The target is a TusA family sulfurtransferase from Pseudomonadaceae: MNAQDYQADVELDASGLRCPIPLLKTRMELKRLEVGQVLLIISTDTGTKRDFHSFVAATTHKLIKEEDDGSGTYRFWLEVGARS

The starting design is a 69-residue minibinder: SPELERAREYVWDALDAFALAMENREKLSPAERARVEAAEPLYSRVVDVFLIEGDPLRAARLVDEILAQ

Structure prediction before any mutation:
């Protein structure tokens, strides 16, 4: 697989929002998606990065790509799992 | 355990309600908006206990404490 294969079906821009809001918005959006769809989350909050990994680890969703652009913006590509 | 399942549902319901209140905070009175915004770090702690520590019963108790004030 290569980086271009991680295009998102839906994008959630949570930039400027603080913990726990980006995580909670992500949860709400994932419930609206179908298994196998990819959600891109954009966040500028460092607390969200830690919470996000813990959240995903407790679910059937897969974190298929993560980017830190060095300017304080983080991107997470989540693939919706079968039991969400 | 039915108690754990109820606690998880309770905690998720409270977190969802908080997220909605934050999303709509501009429509609240100034006093209500301040109260919702002040709860943000408290609900961040709820998430830590709930997801990172994996303790739904303690997370539910924290929610109760937030709502009781």
């Amino acid at each position: 697989m290569n980086a271009q294969d991680y295009q998102a079906d839906v994008e959630l821009d949570a930039s400027g929002l603080r913990c726990p809001i980006p995580l909670l918005k992500t949860r709400m959006e994932l419930k609206r998606l179908e298994v196998g769809q990819v959600l891109l989350i954009i966040s500028t909050d460092t607390g969200t990065k830690r919470d996000f990994h813990s959240f995903v680890a407790a679910t059937t969703h897969k974190l298929i790509k993560e980017e830190d652009d060095g300017s304080g913006t983080y991107r997470f590509w989540l693939e919706v799992g079968a039991r969400s | 355990s039915p108690e754990l399942e109820r606690a998880r549902e309770y905690v998720w319901d409270a977190l969802d309600a908080f997220a909605l209140a934050m999303e709509n905070r501009e429509k609240l009175s100034p006093a209500e908006r301040a109260r919702v915004e002040a709860a943000e770090p408290l609900y961040s702690r709820v998430v830590d206990v709930f997801l990172i520590e994996g303790d739904p019963l303690r997370a539910a108790r924290l929610v109760d404490e937030i709502l009781a004030q």

The site combines a hydrophobic patch, including target P20, I21, L24 and F55, with charged neighbors such as K25, R27 and D51. The binder's first helix lays W12, L15, F18, A19 and M22 against the patch, while its D16 and E23 form salt bridges. Its second helix sets L51 against target F55.

Every structure and every shift in binding described here comes from prediction, not measurement. Each variant makes substitutions in the incumbent, the best binder so far, and is compared with it.

E to K at position 23 makes the modelled interaction weaker. Binder E23, on the first helix, forms a salt bridge with target K25, so lysine probably turns attraction into repulsion. The variant has no reliable pose in which to check this.

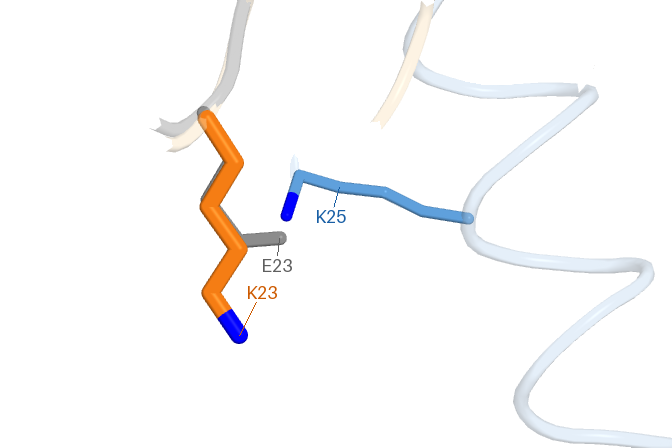
E to K at position 23, overlaid on the earlier pose beside target K25, with the old side chain gray, the new one orange and target residues blue. These views use one predicted model apiece and draw its polar contacts as dashes; only those that persist from model to model count as bonds in the text.

With D to N at position 16, the design is expected to be a far weaker binder. This first-helix aspartate pairs with target R27. Asparagine has nearly the same shape, which points to the lost charge as the cause, although the variant cannot be placed with confidence.

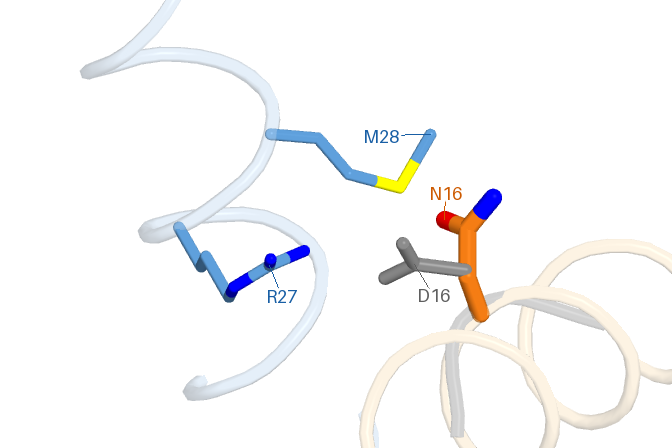
D to N at position 16, overlaid on the earlier pose, with target R27 and M28.

I to S at position 52 weakens the modelled interaction sharply. The isoleucine, on the second helix, only grazes target D51 and S54, and the serine variant's pose is uncertain. Such light contacts do not explain so large a loss.

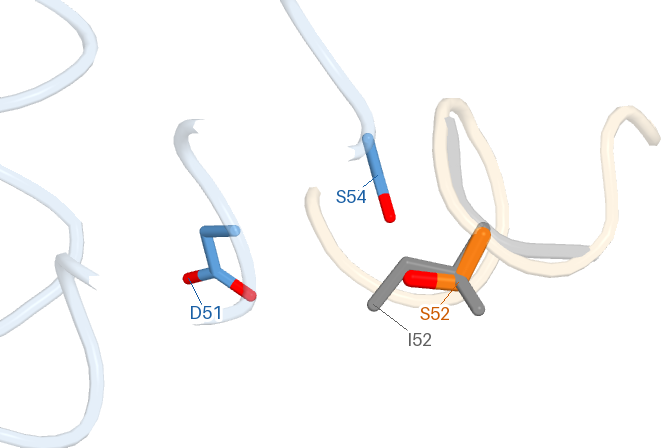
I to S at position 52, overlaid on the earlier pose, with target D51 and S54.

D to Q at position 16 gives a much weaker predicted binder. The salt bridge to target R27 is given up, and again no dependable pose emerges. Neither a short nor a long neutral amide replaces aspartate, suggesting that the negative charge matters.

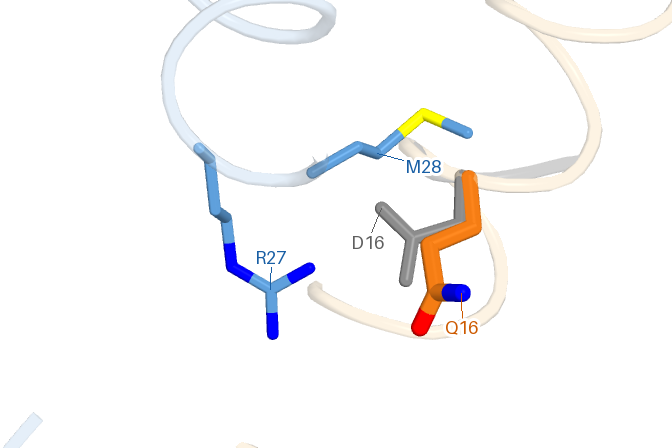
D to Q at position 16, overlaid on the earlier pose, with target R27 and M28.

After E to Q at position 40, the modelled interaction gets far stronger. The second-helix glutamate merely brushes the target from R18 to I21, whereas glutamine hydrogen bonds to the backbone of target R18 and C19. An amide can donate hydrogen bonds and a carboxylate cannot, which likely explains the better fit to this loop. Binder S44 also settles against target C19, and binder I52 against target R50. This variant becomes the incumbent.

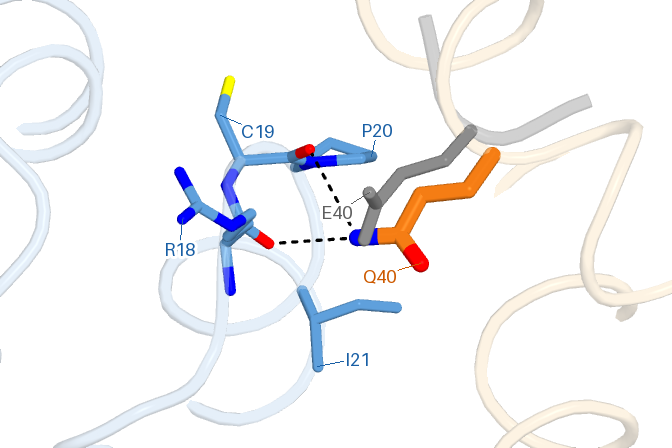
E to Q at position 40, with target R18, C19, P20 and I21.

S to F at position 44 is expected to produce a much weaker binder. Both side chains reach from the second helix to target C19, so the contact alone offers no explanation. The ring may be too bulky so near the target's loop.

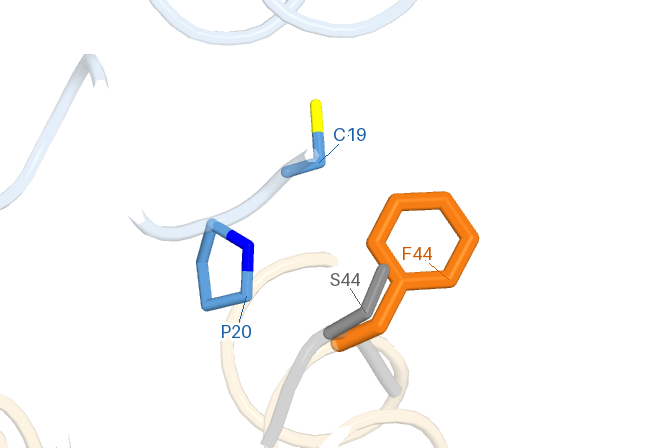
S to F at position 44, with target C19 and P20.

S to A at position 44 leaves predicted binding about the same. Alanine rests on target C19 as serine does, suggesting that small size matters more here than the hydroxyl. The incumbent keeps its serine.

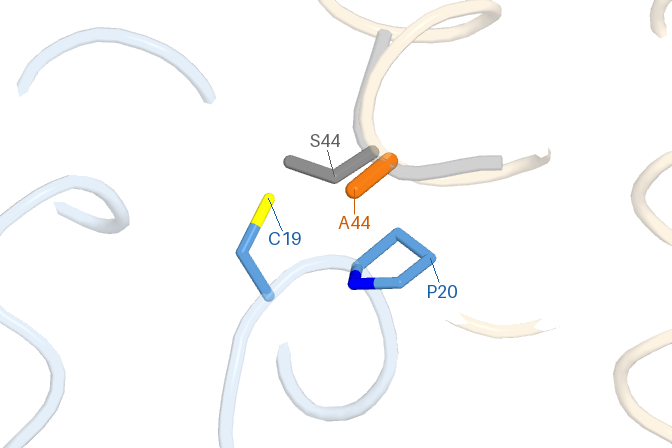
S to A at position 44, with target C19 and P20.

With E to Y at position 23, the modelled interaction gets weaker. In this incumbent the glutamate only skims target K25 and M28, and tyrosine makes similarly light contact with K25. The contacts say little, but a longer-range attraction to the lysine may be lost.

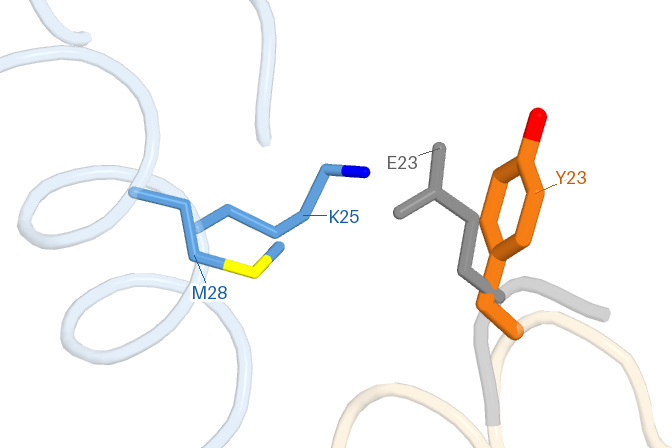
E to Y at position 23, with target K25 and M28.

F to V at position 18 causes a large drop in predicted binding. The first-helix phenylalanine covers target P20 and I21, while valine just grazes target L24 and seems too short to do the same job. Binder E23 regains its salt bridge to target K25, but that does not compensate.

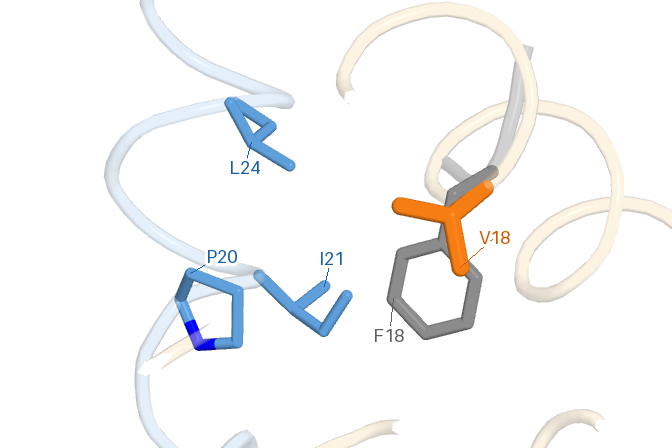
F to V at position 18, with target P20, I21 and L24.

M to W at position 22 strengthens the modelled interaction. Both residues lie against target I21 from the first helix, and the broad indole may cover it more fully. The salt bridge between binder E23 and target K25 also returns and could contribute. W22 joins Q40 in the incumbent.

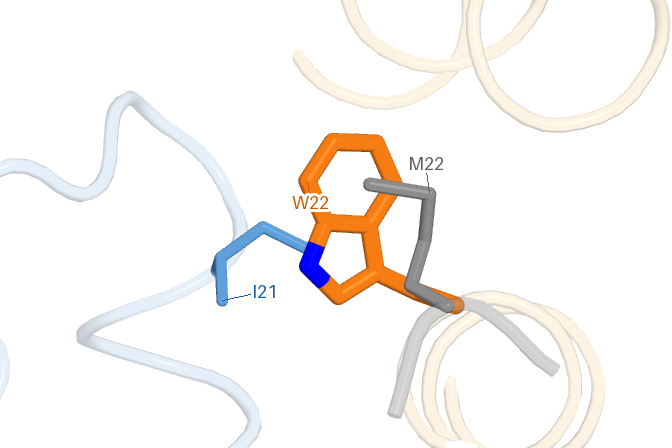
M to W at position 22, with target I21.

Combining A to L at position 19 with I to N at position 52 yields what is expected to be a stronger binder. Where alanine meets only target L24, leucine spans target I21, L24, K25 and M28. Asparagine keeps the isoleucine's contact with target R50 and adds hydrogen bonds to target D51 and S54, perhaps reaching partners that the shorter serine could not in the starting design.

Binder W22 also gains target L17, and binder D48 no longer sits close to the like charge of target D51. Either substitution could be responsible for the improvement, and both are carried forward.

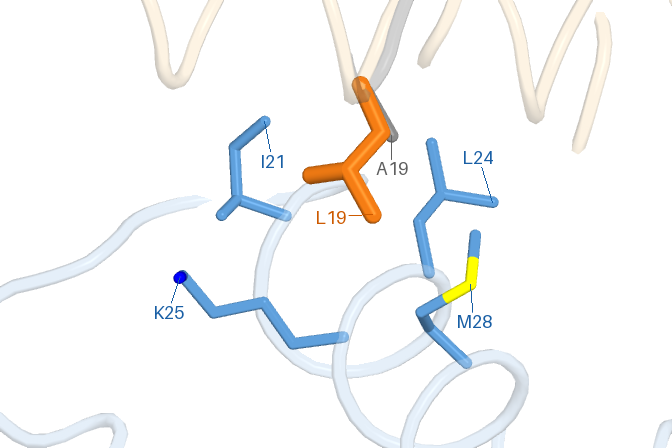
A to L at position 19, with target I21, L24, K25 and M28.

Pairing W to M at position 22 with N to I at position 52 makes the modelled interaction weaker. Methionine holds target I21 but loses L17. Isoleucine stays against target R50 without the hydrogen bonds, and binder D48 again approaches target D51. This supports keeping W22 and N52, though it does not separate their contributions.

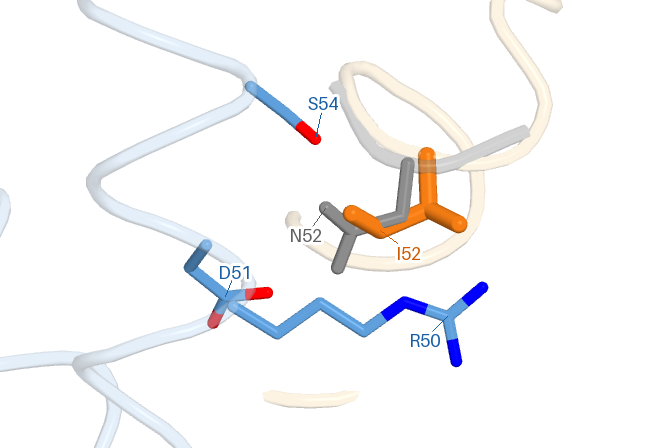
N to I at position 52, with target R50, D51 and S54.

R to K at position 8 together with D to N at position 48 leaves the modelled interaction essentially unchanged. Neither residue at position 8, on the first helix, has a lasting target contact. On the second helix, asparagine turns a glancing contact with target R50 into a hydrogen bond, with no evident net benefit. Neither substitution is kept.

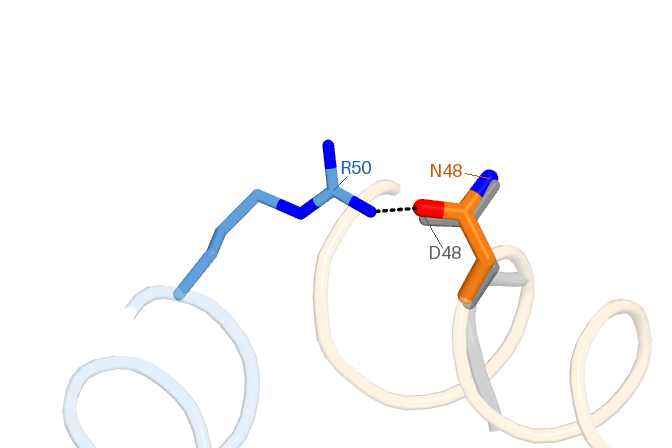
D to N at position 48, with target R50.

When E to R at position 9 accompanies D to N at position 48, predicted binding holds level. First-helix position 9 has no consistent partner before or after, and this time neither does binder N48, so its hydrogen bond to target R50 looks unreliable. The incumbent stands.

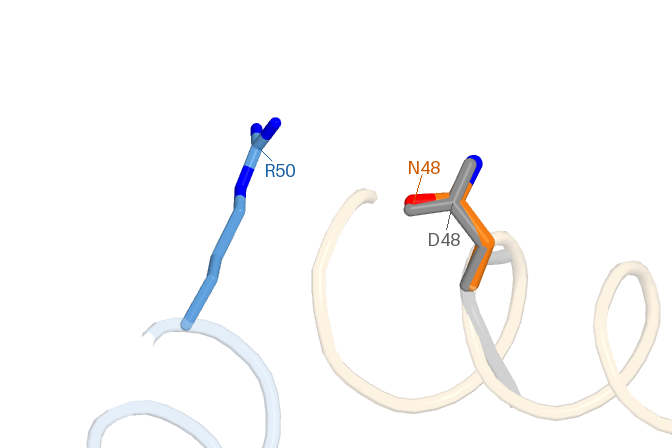
D to N at position 48 in this variant, with target R50.

W to I at position 12 is expected to make a far weaker binder. The first-helix tryptophan lies against target R27 and F55, a guanidinium and an aromatic ring that both suit an indole. Isoleucine hardly reaches R27. The effect appears to spread, since binder W22 loses target L17 and binder V47 loses its packing against target L23.

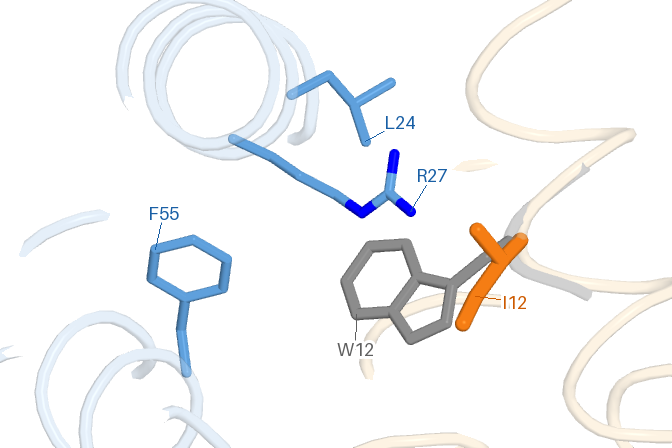
W to I at position 12, with target L24, R27 and F55.

E to F at position 23 weakens the modelled interaction. Phenylalanine leans on target I21 and K25, but the salt bridge to K25 is gone. With lysine, tyrosine and phenylalanine all falling short, the negative charge seems worth more here than added packing.

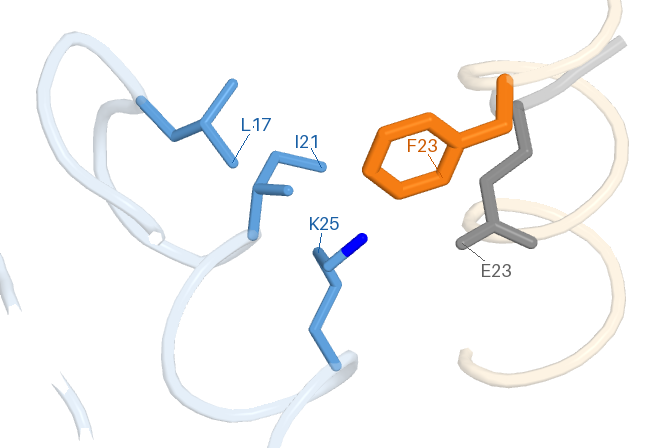
E to F at position 23, with target L17, I21 and K25.

Q to N at position 40 plus S to F at position 44 gives a weaker predicted binder. Asparagine, one methylene shorter, loses the backbone hydrogen bonds and only brushes target C19, P20 and I21. Phenylalanine keeps the contact with target C19, while binder F18 slips off target P20. Since F44 was harmful alone in an earlier incumbent, the loss cannot be pinned on the shorter amide.

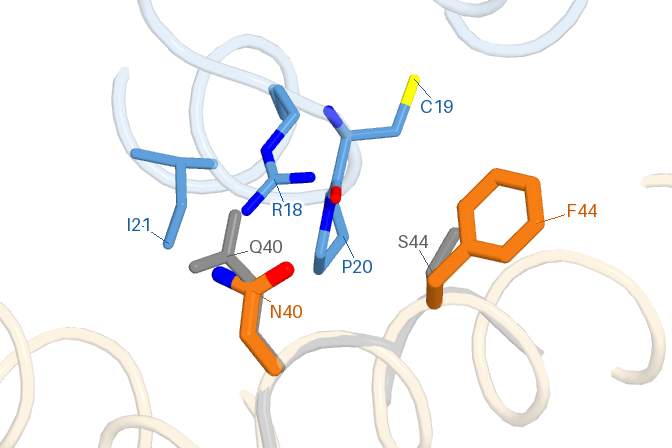
Q to N at position 40 and S to F at position 44, with target R18, C19, P20 and I21.

The best design overall carries L19, W22, Q40 and N52, and is expected to be a far stronger binder than the start: SPELERAREYVWDALDAFLLAWENREKLSPAERARVEAAQPLYSRVVDVFLNEGDPLRAARLVDEILAQ

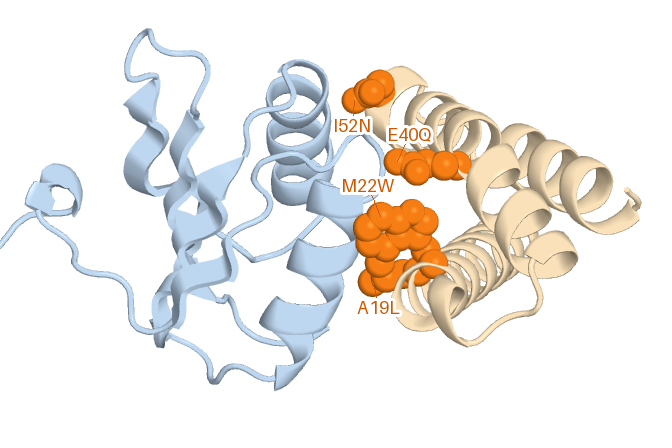
The final complex, with the target pale blue, the binder pale orange and the side chains that differ from the start as orange spheres.

Against this target, the predictions favor a first helix with large hydrophobic side chains: W12 on target R27 and F55, F18 on target P20 and I21, and W22 on target L17 and I21. Binder L15 and L19 complete that surface around target L24. They also favor acids alongside, with binder D16 facing target R27 and K31 and binder E23 facing target K25.

On the second helix, they favor glutamine at position 40 to hydrogen bond with the backbone of target R18 and C19, and a small serine or alanine at position 44. Binder V47 and L51 supply hydrophobic packing, while N52 hydrogen bonds to target D51 and S54, though its benefit is seen only alongside other substitutions. The binder changes to avoid are removing the negative charge at 16 or 23, shrinking the aromatics at 12 or 18, putting a bulky ring at 44, and using serine at 52.